A binder for this site had to cover a greasy patch of helix side chains while also accommodating the glutamates, arginines and lysine around it. The target was a GbsR/MarR family transcriptional regulator from Devosiaceae, and the binder was a nanobody, numbered here sequentially along its chain. Every structure and every verdict on binding came from computation, not measurement.

Target sequence: MNDAADKFIEKMGLVSQGEGGPRIAGRIFGLMIVEGRAFSLQEIAERLEISKASASTNARLLANRGVLRLTSRKGVRQDFYELVPDPYRQMIQTVSEGMASIATEIAEAEADFPEDESGAKTRVRELVAFYRETADVFAAWAAKSQPGSKPR

Starting nanobody: QVQLQESGGGLVQAGGSLRLSCAASGSFSSLYLMGWYRQAPGKEREFVAGILSTGTILYADSVKGRFTISRDNAKNTVYLQMNSLKPEDTAVYYCAVLDFPRFGPFGQGVVVRAYWGQGTQVTVSS

In the starting model, the nanobody's long CDR3 loop lay across the nonpolar patch, and CDR2 sat by the target's Trp141 and Lys144. Framework residues Glu44 and Arg45 formed salt bridges with the target's Arg132 and Glu133, respectively.

The first mutant was L58E/Y59H/P105R. Leu58 had rested on the target's Ala140, Trp141 and Lys144, Pro105 on its Val67, and Tyr59 had no steady partner. The mutant was predicted to bind far worse, and in a different pose. Glu58 kept Trp141 and formed a salt bridge with Lys144, while His59 found no partner and Arg105 only grazed the target. Trading nonpolar packing for charge may have cost more than the bridge repaid.

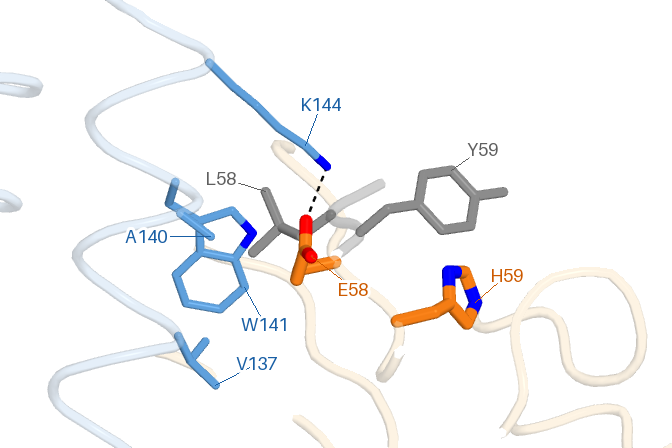
L58E and Y59H near the target's Ala140, Trp141 and Lys144, with old side chains gray, new ones orange and target residues blue. Throughout, dashed lines are the polar contacts of just the one model drawn; the description keeps to bonds found in a majority of the models.

L58P/F103G/F106I altered Leu58 again, along with two CDR3 rings. Phe103 had lain against the target's Met91, Phe138 and Trp141, and Phe106 had filled a pocket lined by its Met12, Val15, Ala25, Phe29 and Leu62. By the model, this mutant was far less likely to bind, and it could not be placed reliably. Removing both rings plausibly left too much surface uncovered.

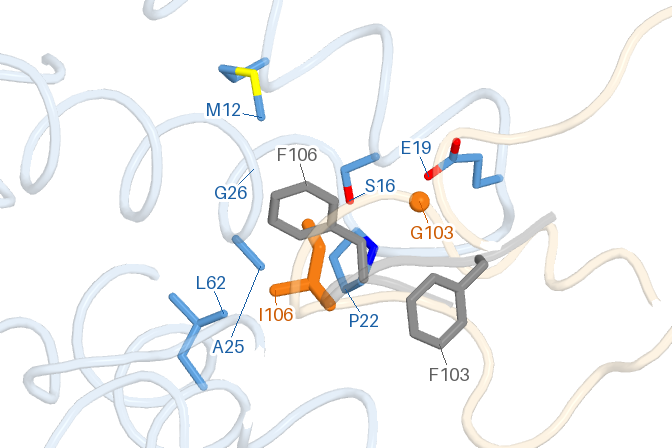
F106I and F103G, with the target's Met12, Glu19, Ala25 and Leu62.

In P105M/A114I, the proline had touched only the target's Val67, and the alanine had no lasting contact. The pair was predicted to bind better and became the working design. Met105 reached the target's Phe29 and Tyr88 as well as Val67, and its backbone hydrogen-bonded to Glu19 and Arg65. Ile114 settled against the target's Phe130, though Phe106 lost its packing on Glu19. Both larger side chains apparently found unused nonpolar surface, so neither could take sole credit.

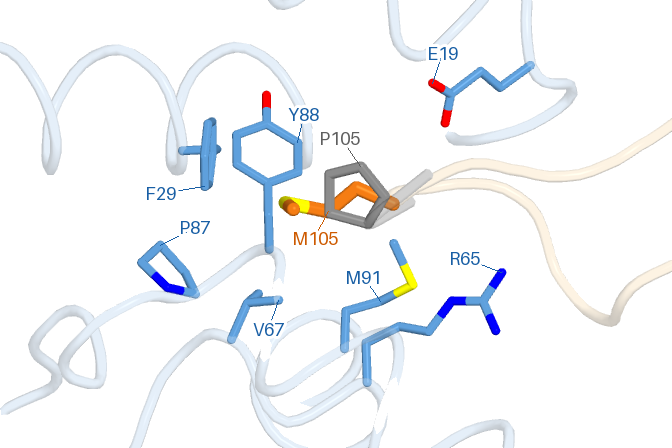
P105M among the target's Phe29, Arg65, Val67 and Tyr88.

I57E changed a CDR2 residue that only brushed the target's Lys144. Predicted binding stayed about the same, and the replacement was set aside. The glutamate also just brushed the lysine, forming no salt bridge.

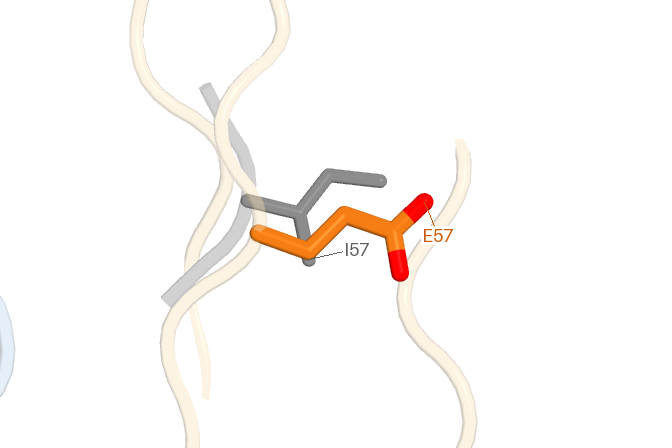
I57E, with no target residue close enough to draw.

V110I lengthened a side chain that had packed against the target's Val95, Met99 and Phe138. The mutant was predicted to bind about as well, leaving the working design unchanged. Isoleucine retained only Val95, so the extra carbon seemed to buy nothing.

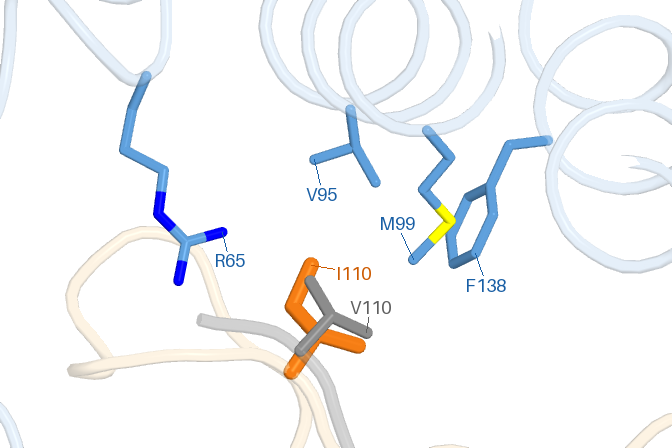
V110I beside the target's Val95, Met99 and Phe138.

I57E/G107A/V110I combined those two replacements with one at Gly107, whose backbone had hydrogen-bonded to the target's Arg65. This mutant was predicted to bind more tightly, and all three were carried forward. Ala107 kept the hydrogen bond, and the other two behaved as they had alone, so the contacts did not explain the gain. Alanine may have steadied the loop, but it was never tested by itself.

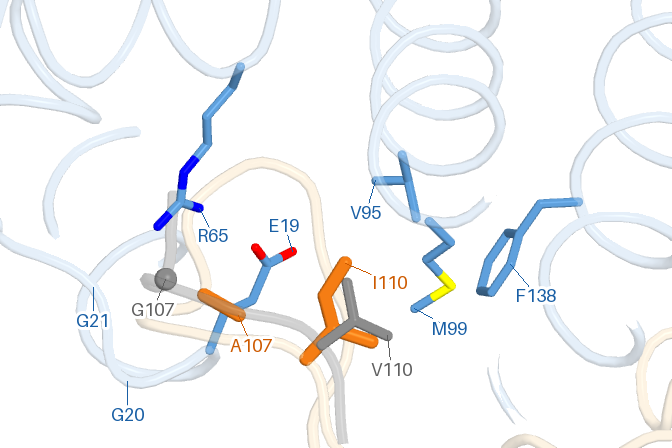
V110I and G107A, with the target's Glu19, Arg65 and Val95.

Next came T56V/G104N/F106Y. Thr56 had leaned on the target's Lys144, Gly104 had skimmed its Glu19, Arg65 and Met91, and Phe106 occupied the pocket. Predicted binding was far weaker, with no trustworthy pose. A tyrosine hydroxyl may have suited the pocket poorly, or asparagine may have strained a turn that needed glycine.

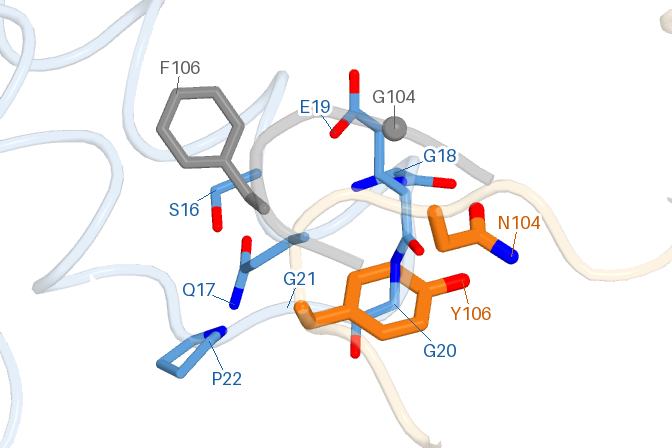
F106Y and G104N laid onto the earlier pose, near the target's Ser16, Glu19 and Gly20.

L52N/T56V/F106W changed Thr56 and Phe106 again, plus Leu52, which had covered part of the target's Trp141. The model rated it far less likely to bind and settled on no clear pose. Tryptophan could have been too bulky for the pocket, while asparagine offered Trp141 a less greasy partner.

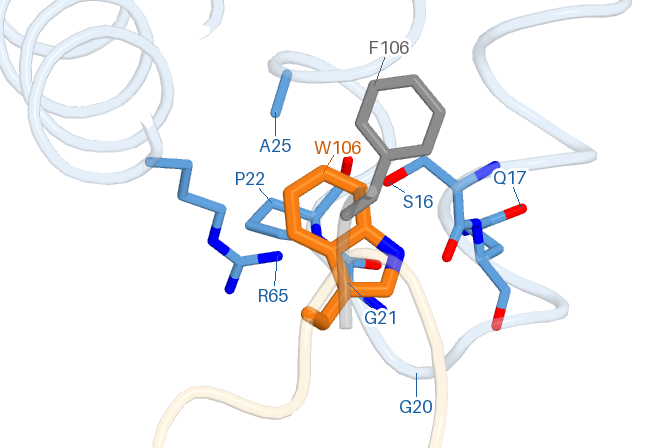
F106W laid onto the earlier pose, near the target's Ser16, Ala25 and Arg65.

F100Y/F106V paired another pocket replacement with a change at Phe100, a neighbour of the target's Phe138. It was predicted to bind much more weakly, and its placement was uncertain. Valine is nonpolar but probably too short to fill the space of a ring, though Tyr100 may also have contributed.

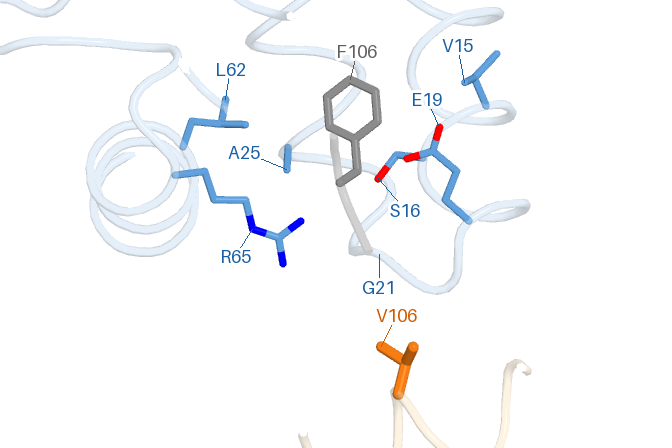
F106V laid onto the earlier pose, with the target's Val15, Ala25 and Leu62.

F100G/F103Y/A107S involved the two rings against the target's Phe138 and the alanine whose backbone bonded to its Arg65. The prediction was for far worse binding, again without a dependable pose. Deleting one ring and adding a hydroxyl to the other may have disrupted the aromatic cluster, even with Phe106 intact.

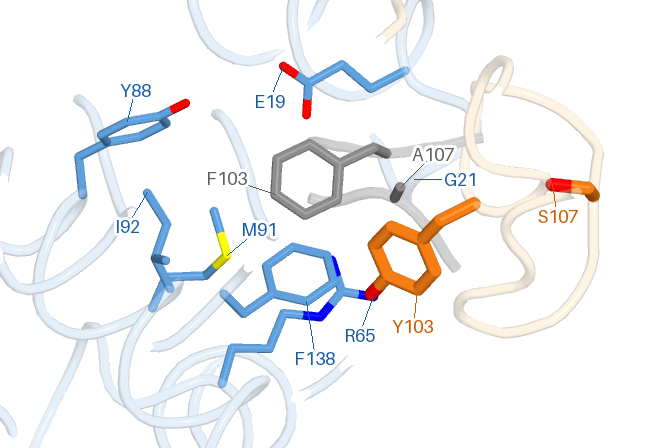
F103Y and A107S laid onto the earlier pose, with the target's Arg65, Met91 and Phe138.

In Y59F/F106R/G109N, Tyr59 had been in light contact with the target's Ala140, Gly109 in light contact with its Arg65, and Phe106 in the pocket. This mutant was far less likely to bind, by the model, which gave no convincing complex. Burying a positive charge in a largely nonpolar pocket was a plausible cause.

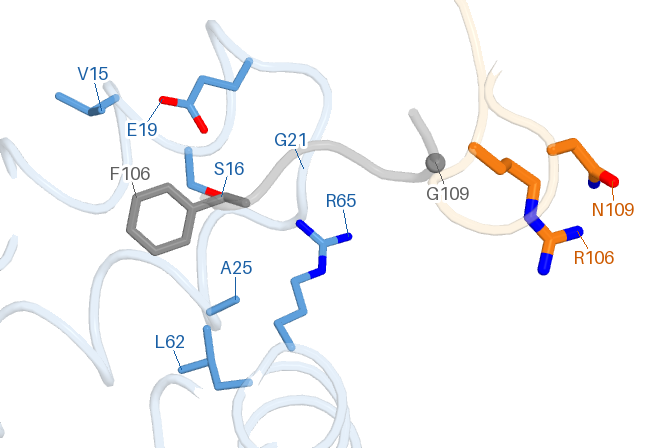
F106R and G109N laid onto the earlier pose, near the target's Val15, Glu19 and Arg65.

Q108D put an acid where glutamine had, by this stage, only skirted the target's Gly20, Gly21 and Arg65. Predicted binding hardly moved, and the change was not kept. Aspartate stayed just as peripheral, grazing Glu19 too and making no salt bridge with Arg65. Elsewhere, the nanobody's Phe47 picked up the target's Asp136.

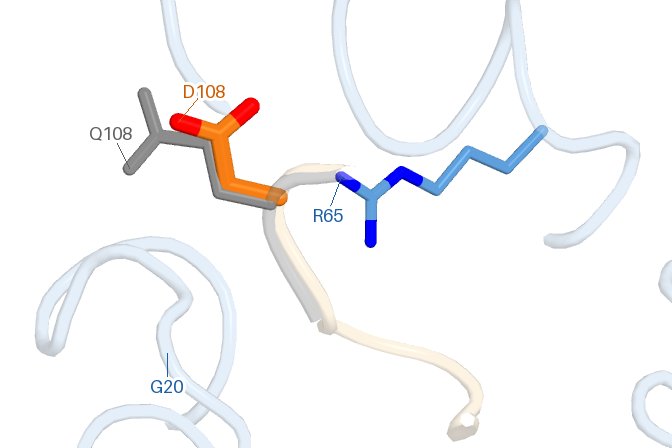
Q108D near the target's Gly20 and Arg65.

V112I enlarged a valine that had sat against the target's Thr134. It was predicted to bind about equally well and was not adopted. Isoleucine met the target's Phe138 instead, seemingly swapping one contact for another, and the Phe47 contact with Asp136 reappeared.

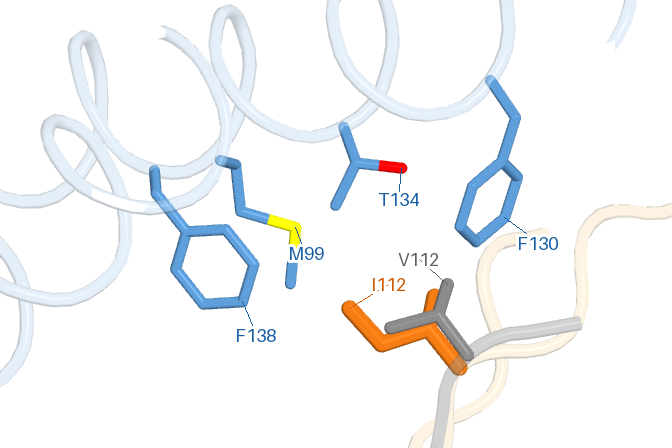
V112I among the target's Phe130, Thr134 and Phe138.

L52N/Y59F/I114Q revisited Leu52 on the target's Trp141, Tyr59 near its Ala140, and Ile114 on its Phe130. The mutant was predicted to bind far more weakly. Asn52 nearly let go of Trp141, while Phe59 remained marginal. Gln114 kept Phe130, now also touched by the nanobody's Val112, and hydrogen-bonded to the target's Thr134. That bond apparently could not offset placing polar amides beside aromatic rings.

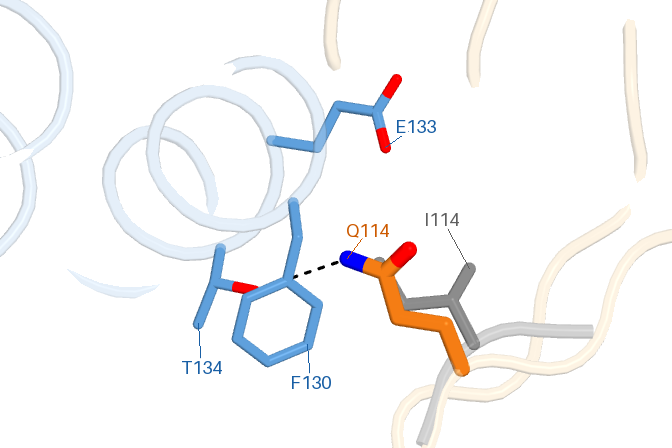
I114Q with the target's Phe130, Glu133 and Thr134.

L58I/L98F/F106Q changed Leu58 beside the target's Trp141, Leu98 on its Val137, and Phe106 in the pocket. Binding was predicted to be far worse, and no reliable pose emerged. Glutamine probably made a poor substitute for a buried ring, although crowding by Phe98 was also possible.

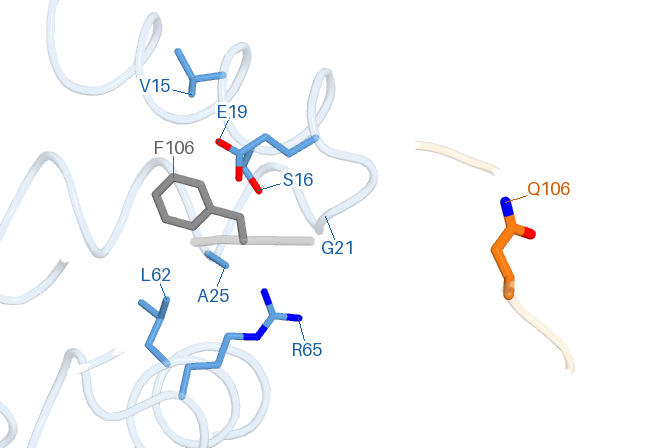
F106Q laid onto the earlier pose, with the target's Val15, Ala25 and Leu62.

G109P replaced the CDR3 glycine that lightly touched the target's Arg65. It was predicted to bind better and joined the working design. Proline made no steady target contact itself, but the nanobody's Met105 gained packing on the target's Pro87 and Met91, and Phe47 again reached Asp136. Because proline restricts the backbone, it may have held the loop in a shape that seated Met105 more fully.

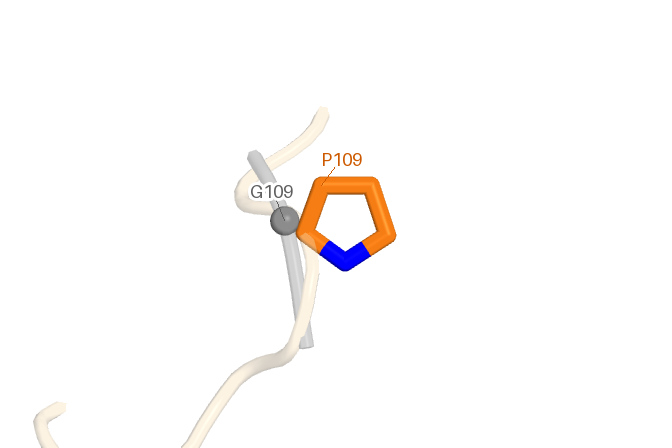
G109P, with no target residue near enough to draw.

The best design overall carried I57E/P105M/G107A/G109P/I110's parent replacement V110I/A114I. It was predicted to bind far better than the starting nanobody, with a confidently modelled interface.

Final nanobody: QVQLQESGGGLVQAGGSLRLSCAASGSFSSLYLMGWYRQAPGKEREFVAGILSTGTELYADSVKGRFTISRDNAKNTVYLQMNSLKPEDTAVYYCAVLDFPRFGMFAQPIVVRIYWGQGTQVTVSS

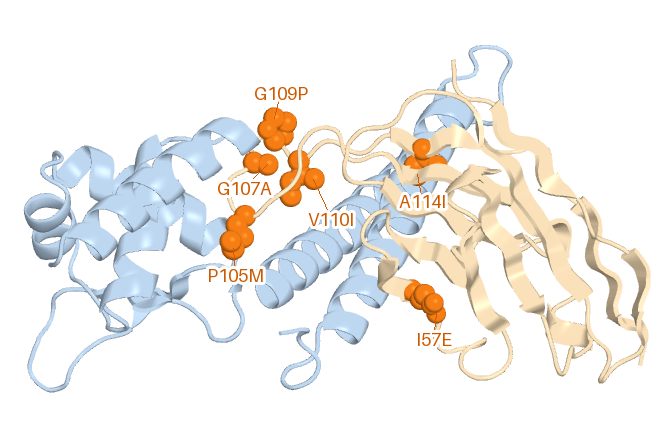
The final complex, with the target pale blue, the nanobody pale orange and the changed side chains as orange spheres.

For this target, the predictions favored a CDR3 rich in nonpolar side chains. On the nanobody, that meant Phe106 in the pocket by the target's Phe29 and Leu62, and Phe100 and Phe103 against its Phe138 and Trp141. Every mutant that altered these rings was predicted to bind far worse, though each carried other replacements too. The model also favored the pairing of a long nonpolar side chain at 105 with an aliphatic one at 114, and leucines at 52 and 58 over the target's Trp141.

Polar support came from CDR3 backbone hydrogen bonds to the target's Glu19 and Arg65, and from the framework salt bridges of Glu44 and Arg45. Proline at 109 improved predicted binding, as did the combination containing Ala107, perhaps by stiffening the loop. Single replacements at 57, 108, 110 and 112 made little difference. The predictions argued against shrinking the rings or giving up nonpolar packing for a new salt bridge or side-chain hydrogen bond.